Side-chain changes in a minibinder designed against DNA-binding protein HU

The target was DNA-binding protein HU from Candidatus Omnitrophota.

Target sequence: MNKAEFIGSIVKIGKYGTKAEATKAYESVISAFTDRLSRGTAKQRVVRLPELGTFQMKTRKARKGRNPQTGKTIKIASKKVVTFRSGKNLLTSL

Starting binder sequence: GEEFEFPASREQMLMVLLALGAVKMKKKLSKEQKKDVIKEYKDFVKKNPGSGASKVAERAIKALQ

Predicted starting complex, target first:
Amino acid sequence: MNKAEFIGSIVKIGKYGTKAEATKAYESVISAFTDRLSRGTAKQRVVRLPELGTFQMKTRKARKGRNPQTGKTIKIASKKVVTFRSGKNLLTSL
Amino acid sequence: GEEFEFPASREQMLMVLLALGAVKMKKKLSKEQKKDVIKEYKDFVKKNPGSGASKVAERAIKALQ
């Protein structure tokens, strides 16, 4: 599902009067979500949605590893990841 | 709960949110809506093998079937 198709679903389910209203709501939610995960200290980069679970932005630090096939030292670059812990039984109570 | 890890990108985060929302609302989704979202989630999994977001999508596919 691309953005346009998702906004179409929001219009139908939410009974919005226009696609513009549904688009604004979509953009606001996505922007607020990504902004909170992108700013502040590590403790502040957390979004808790009780209905769904908890999202946290983390940075995996750059480090040196070893290529197990060649034995050579390799550089593993720093990487930003999001961890998600599912809410109580959301994905396991099926 | 179970923990998943995925790249910090708008697309990966969007897929996770859509999949969780669909599971939360499964009793309110029509057969056609379920079919559409399952197809899209399968396409995402194919394009993003091994991602934690794909694992969430796979669990959503199972729940919607």

All structures and binding outcomes described here came from computation, and none was measured.

The first mutant changed the binder's alanine 8 to tyrosine and methionine 13 to serine, with the starting design as the reference, meaning the best design so far. Ala8, in a loop, had packed against target Met57, Lys80 and Val81 and made a backbone hydrogen bond with Lys80. Met13, in the first helix, had touched target Phe33 and Val82. With this pair, the binder ended up with far worse predicted binding. No reliable pose emerged. Crowding at position 8 or lost hydrophobic contact at position 13 could have been responsible.

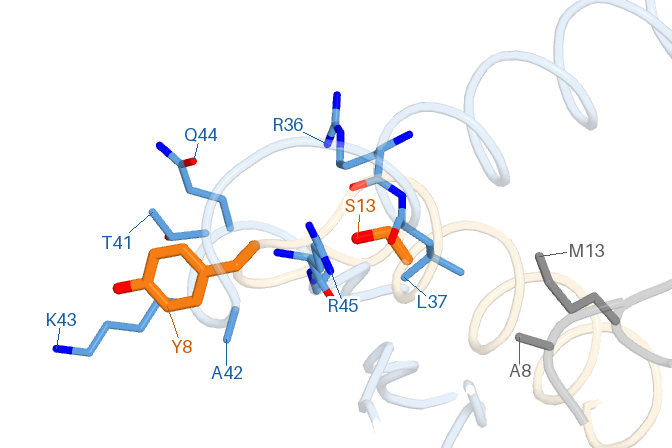
Alanine 8 to tyrosine and methionine 13 to serine, overlaid on the reference pose near target Leu37, Arg45 and Val46, with old side chains gray, new ones orange and target residues blue. Here and below, any dashes link polar atoms that lie close in one sampled model; the description keeps to bonds found in a majority of the models.

Alanine 8 to isoleucine altered only the loop residue beside target Met57, Lys80 and Val81. In silico, affinity declined relative to the reference. Ile8 touched target Lys80 and Val82 but lost Met57, Val81 and the backbone hydrogen bond, while binder Met13 gained target Phe55. The branched side chain was probably too bulky to let the loop lie close to the target strand.

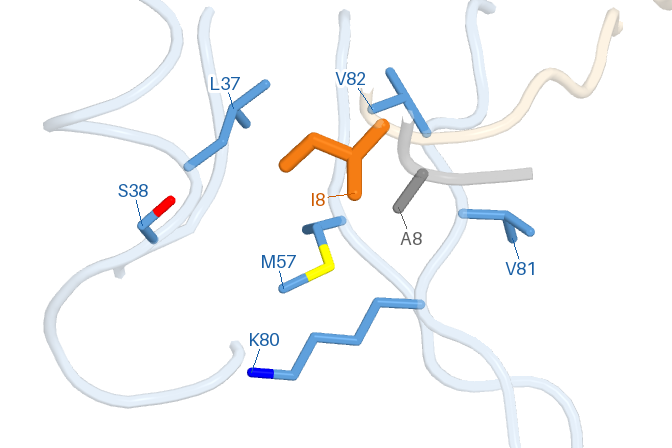
Alanine 8 to isoleucine, with target Met57, Lys80, Val81 and Val82.

Leucine 14 to methionine replaced a first-helix residue that rested on target Tyr26. The effect on predicted binding was neutral. Met14 kept Tyr26 and also reached target Lys3, and binder Met13 again gained target Phe55. One hydrophobic side chain apparently served as well as the other, and the reference was retained.

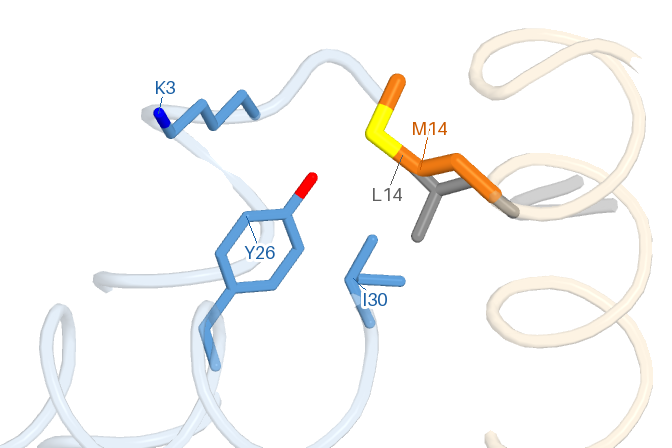
Leucine 14 to methionine, with target Lys3, Tyr26 and Ile30.

Glutamine 33 to valine lay in the binder's second helix, where the glutamine had only grazed target Ile13. Our calculations indicated that it was neutral toward complex formation. Val33 packed against target Lys12, a contact seemingly too marginal to matter, and the change was not kept.

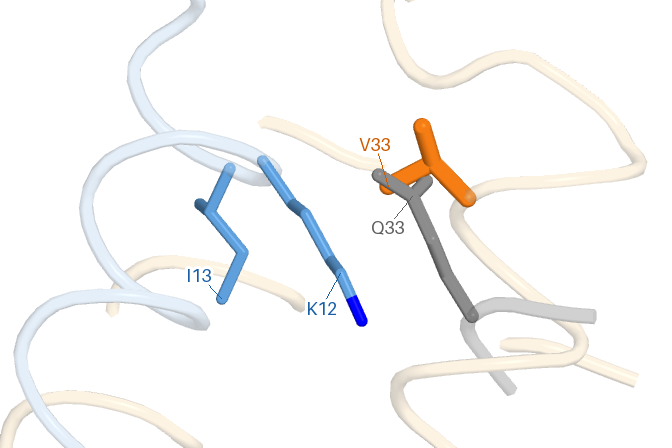
Glutamine 33 to valine, with target Lys12 and Ile13.

Phenylalanine 6 to leucine fell in the binder's strand. The ring had packed against target Phe55 and Val82, and the backbone had hydrogen-bonded to Val82. The binder was predicted to bind far worse, and it could not be placed with confidence. Leucine is hydrophobic but smaller and not flat, so it may have left unfilled a space that supported the pairing of binder and target strands.

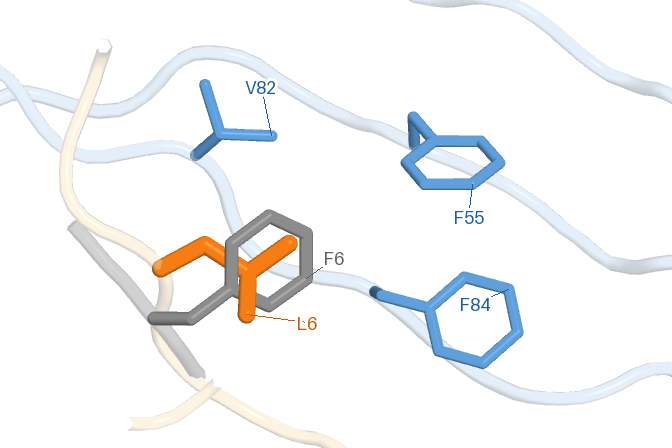
Phenylalanine 6 to leucine, with target Phe55, Val82 and Phe84.

Arginine 59 to leucine, in the binder's third helix, removed a side chain that hydrogen-bonded to the backbone of target Leu91. The mutant's computed affinity was on par with the reference, which stayed in place. Leu59 packed against Leu91 instead. Elsewhere, binder Glu40 and Tyr41 gained contacts with target Asn2 and Met1, while binder Asp36 approached the like-charged target Glu5. The arginine's hydrogen bond appeared dispensable.

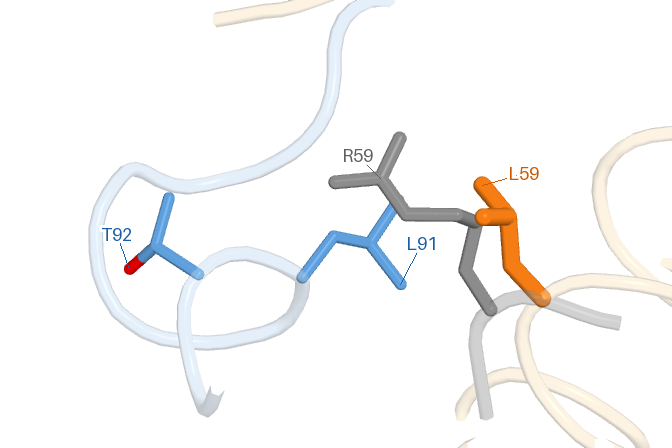
Arginine 59 to leucine, with target Leu91 and Thr92.

The next mutant combined glutamate 2 to glutamine with phenylalanine 6 to valine. Binder Glu2 had hydrogen-bonded through its backbone to target Ser86, and Phe6 had lain against target Phe55 and Val82. The modelled effect on binding was strongly detrimental, and no dependable pose was found. Loss of the ring would fit the earlier leucine result, although the share due to Gln2 was unknown.

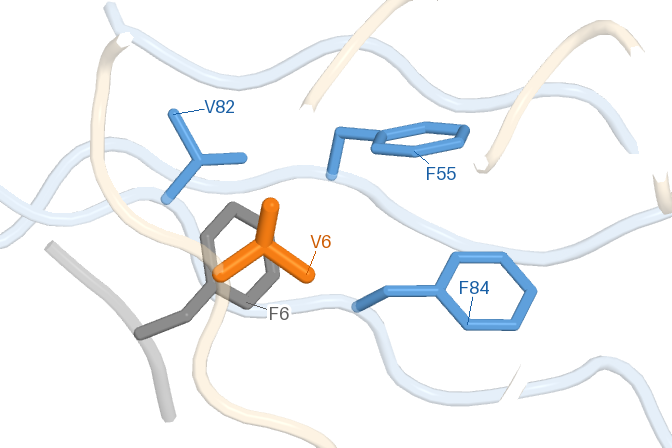
Phenylalanine 6 to valine, with target Phe55, Val82 and Phe84.

Alanine 63 to tyrosine enlarged a residue near the binder's C terminus that touched target Leu94. The calculations showed no clear shift in complex formation, so the reference stood. Tyr63 merely brushed target Ser93. Binder Gly1 and Glu3 gained contacts with target Arg85 and Thr83, while binder Glu2 lost a hydrogen bond to Ser86 and Phe4 lost Leu91. The new ring seemed to find little to pack against.

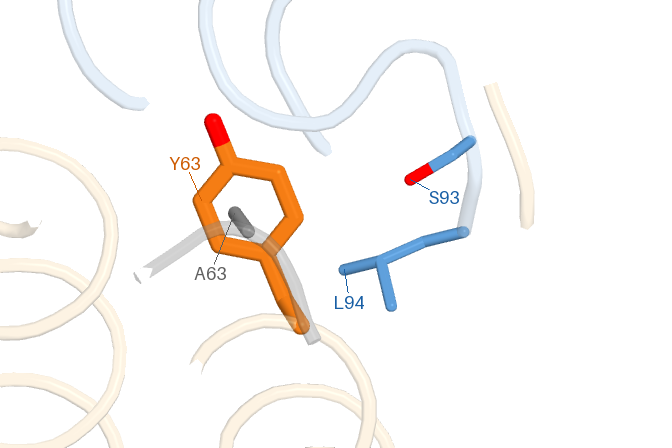
Alanine 63 to tyrosine, with target Ser93 and Leu94.

Valine 16 to alanine shortened a first-helix side chain that packed on target Phe55. The binder ended up binding worse in the prediction. Its pose was uncertain, but removing two methyl groups plausibly loosened the hydrophobic packing around Phe55.

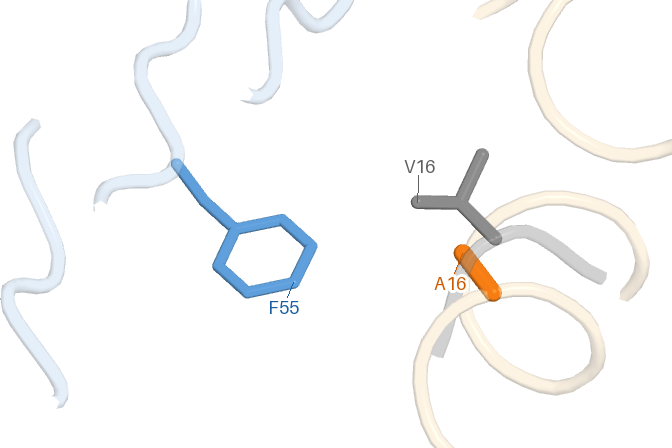
Valine 16 to alanine, with target Phe55.

Alanine 8 to serine added a hydroxyl to the loop residue that met target Met57, Lys80 and Val81. In silico, affinity fell far below that of the reference, and the complex had no trustworthy pose. Serine is little larger than alanine, so burial of a polar group was the likelier cost. Together with the isoleucine result, this suggested a site needing a residue both small and nonpolar.

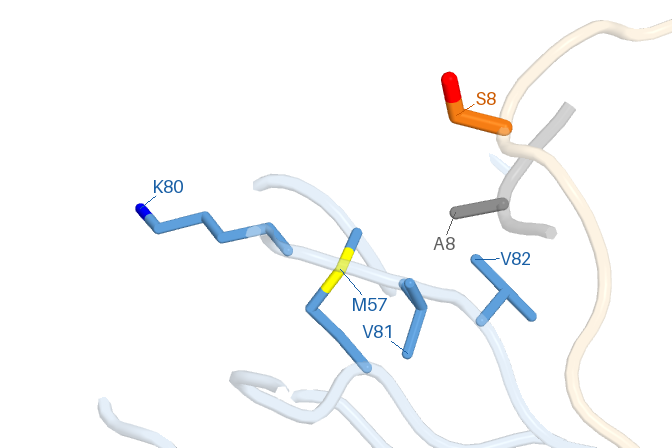
Alanine 8 to serine, with target Met57, Lys80, Val81 and Val82.

Glycine 21 to methionine added a side chain at a first-helix position that had no consistent target contact. The effect on predicted binding was favorable, and this mutant became the reference. Met21 packed against target Leu52. It probably covered hydrophobic surface that glycine had left open, and methionine's greater preference for helices may also have helped.

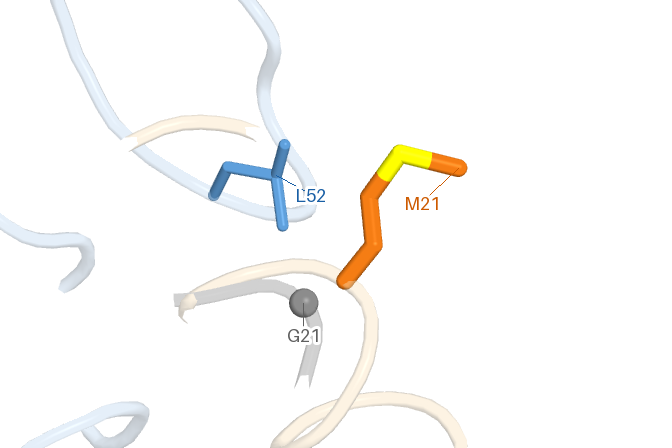
Glycine 21 to methionine, with target Leu52.

Valine 37 to phenylalanine enlarged a second-helix residue that had not steadily touched the target. Our calculations indicated that it neither favored nor disfavored complex formation. Phe37 reached target Met1 and Glu5, but binder Leu20 lost target Leu52. The gain and loss may have cancelled, and valine was retained.

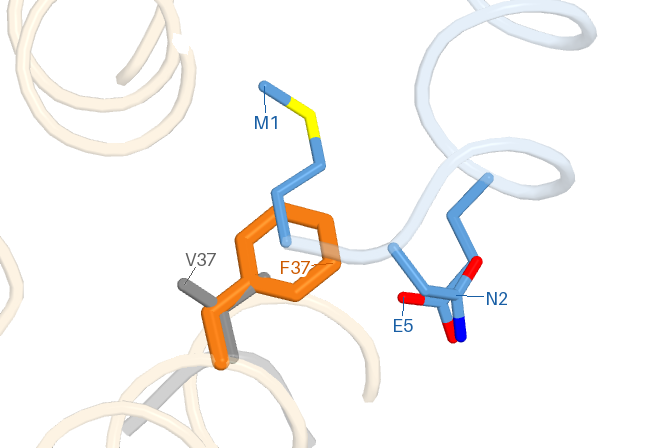
Valine 37 to phenylalanine, with the old binder overlaid on the new pose beside target Met1, Asn2 and Glu5.

Alanine 8 to serine was then made in the Met21 reference, where the alanine still packed against target Met57, Lys80 and Val81. Predicted binding ended up far worse, again without a credible pose. The added packing at position 21 apparently could not compensate for a polar group in this loop.

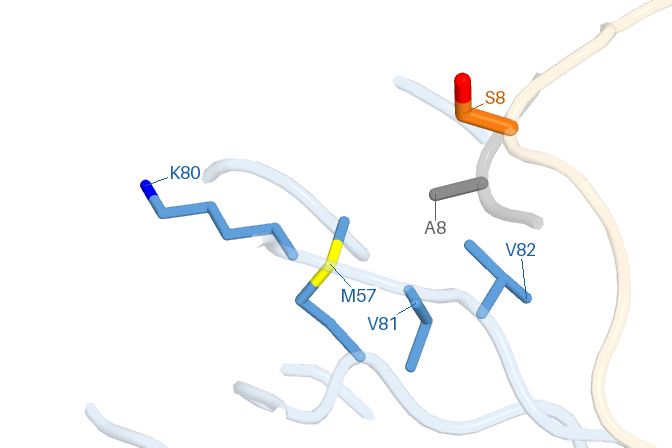
Alanine 8 to serine in the Met21 binder, with target Met57, Lys80, Val81 and Val82.

Arginine 59 to lysine preserved the charge of a binder residue that now only skimmed target Leu91 and Leu94. Computed affinity matched that of the reference, and the change was set aside. Lys59 packed on Leu91, as leucine had, suggesting that this position tolerated quite different side chains.

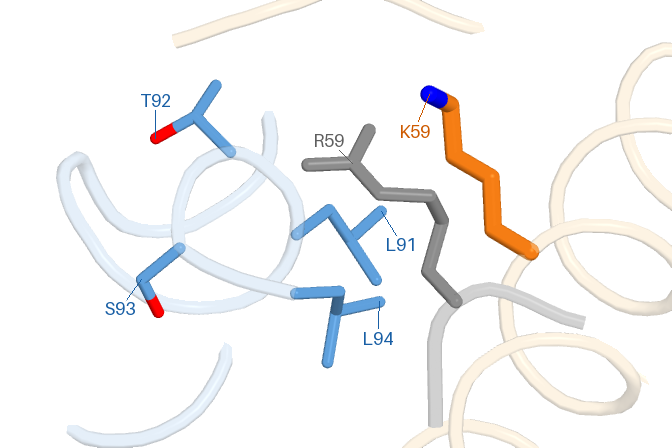
Arginine 59 to lysine, with target Leu91, Thr92, Ser93 and Leu94.

Phenylalanine 4 to tyrosine modified a binder strand residue that packed against target Phe84 and Leu91 and made a backbone hydrogen bond with Phe84. The modelled effect on binding was neutral, leaving the reference unchanged. Tyr4 preserved these interactions, and binder Glu40 gained packing on target Asn2. The ring presumably did the same work, with room to spare for the hydroxyl.

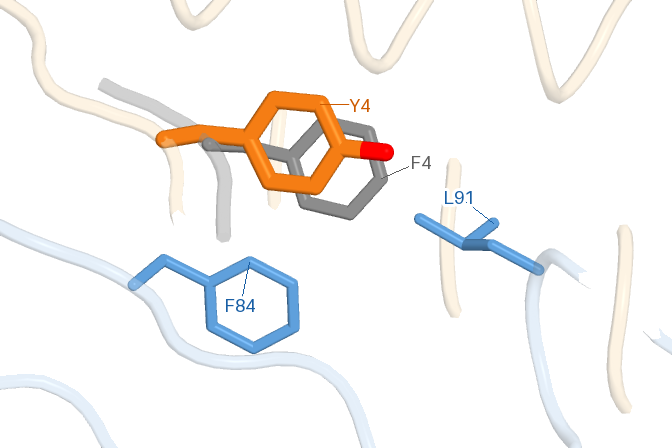
Phenylalanine 4 to tyrosine, with target Phe84 and Leu91.

Glutamine 33 to leucine revisited a second-helix position that had no stable target contact in this reference. Our calculations indicated that it favored complex formation, and it was carried forward alongside Met21. Leu33 packed against Glu5 in the target's first helix, even as binder Glu40 came near that same negative charge. Leucine reaches farther than valine and suits helices better, which might explain their different outcomes, although the two were tested in different references.

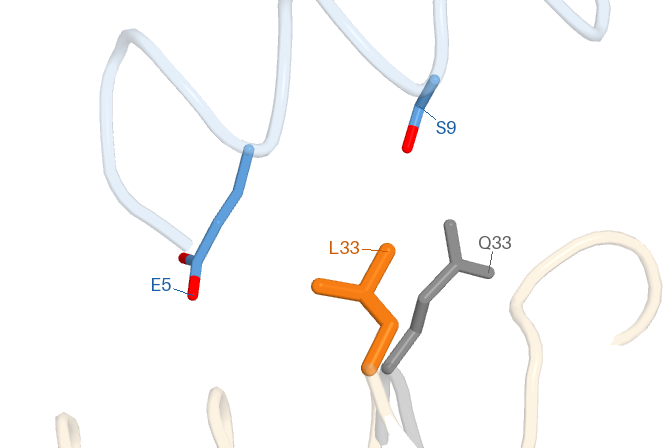
Glutamine 33 to leucine, with the old binder overlaid on the new pose beside target Glu5 and Ser9.

Another mutant paired glutamate 5 to alanine with leucine 29 to alanine. The binder's Glu5, in its strand, had formed a salt bridge with target Arg60 and packed on Val81 and Thr83, whereas Leu29, in a loop, had no regular target contact. The binder was expected to bind far worse, and its placement was unresolved. Loss of the salt bridge and strand packing was a plausible cause, but Leu29 could also have supported the binder's own fold.

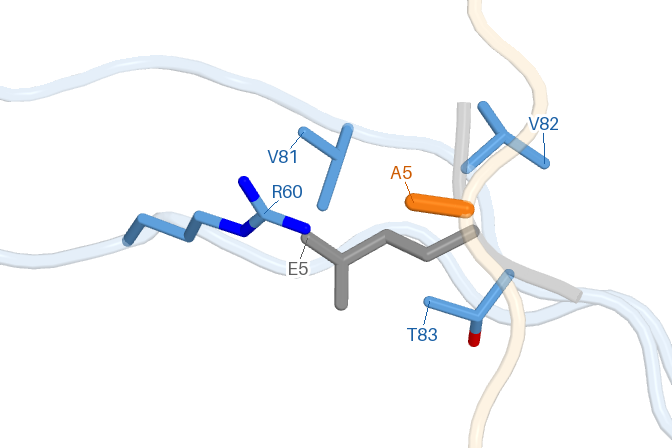
Glutamate 5 to alanine, with target Arg60, Val81, Val82 and Thr83.

Lysine 24 to tyrosine was combined with arginine 59 to lysine. Binder Lys24, in the first helix, had packed against target Glu51 and Leu52, while Arg59 had no persistent target contact in this reference. In silico, affinity improved, and both changes were kept. Tyr24 touched the same target residues, and Lys59 packed on target Leu91. A ring may have covered Glu51 and Leu52 more fully than lysine did. The earlier neutral result for Lys59 pointed toward Tyr24, but the tyrosine was never tested alone.

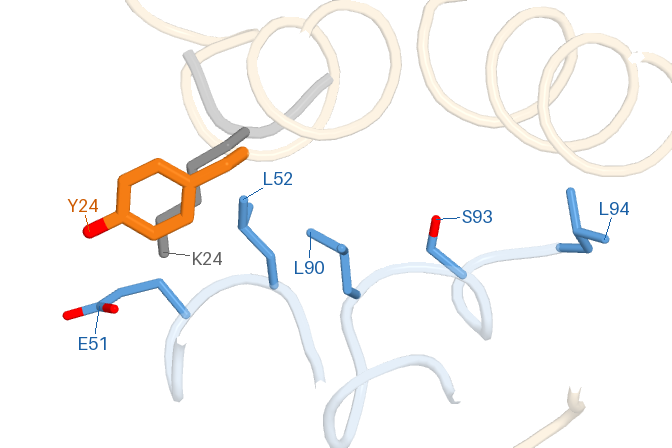
Lysine 24 to tyrosine, with target Glu51, Leu52, Leu90, Ser93 and Leu94.

This mutant was the best design overall, carrying Met21, Tyr24, Leu33 and Lys59. It was predicted to bind far better than the starting design, and its interface was modelled with confidence.

Final binder sequence: GEEFEFPASREQMLMVLLALMAVYMKKKLSKELKKDVIKEYKDFVKKNPGSGASKVAEKAIKALQ

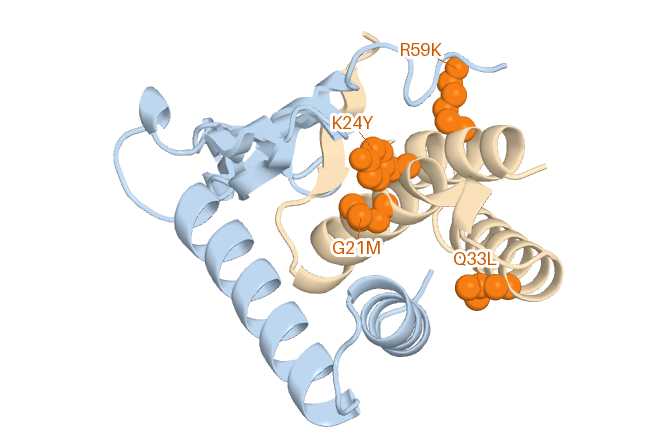
The final complex, with the target pale blue, the binder pale orange and the side chains that differ from the start shown as orange spheres.

The predictions favored a binder whose strand paired with the target's backbone at Val82, Phe84 and Ser86, followed by a loop bonded to Lys80. This segment did best with phenylalanine at position 6 and alanine at position 8, and accepted either phenylalanine or tyrosine at position 4. Glutamate at position 5, opposite target Arg60, appeared worth preserving, although it was changed only as part of a pair.

The predictions also favored a hydrophobic face on the binder's first helix, with valine at position 16, methionine at position 21 against target Leu52 and probably tyrosine at position 24. Binder Met13, Leu17 and Leu20 covered target Val82, Phe33, Phe55 and Phe84, but were not tested individually. Leucine was preferred at position 33, whereas positions 14, 37, 59 and 63 tolerated the alternatives tried, and new contacts there brought no evident gain. The changes to avoid were smaller aliphatic residues at position 6, polar or bulky residues at position 8, and shortening of the side chain at position 16.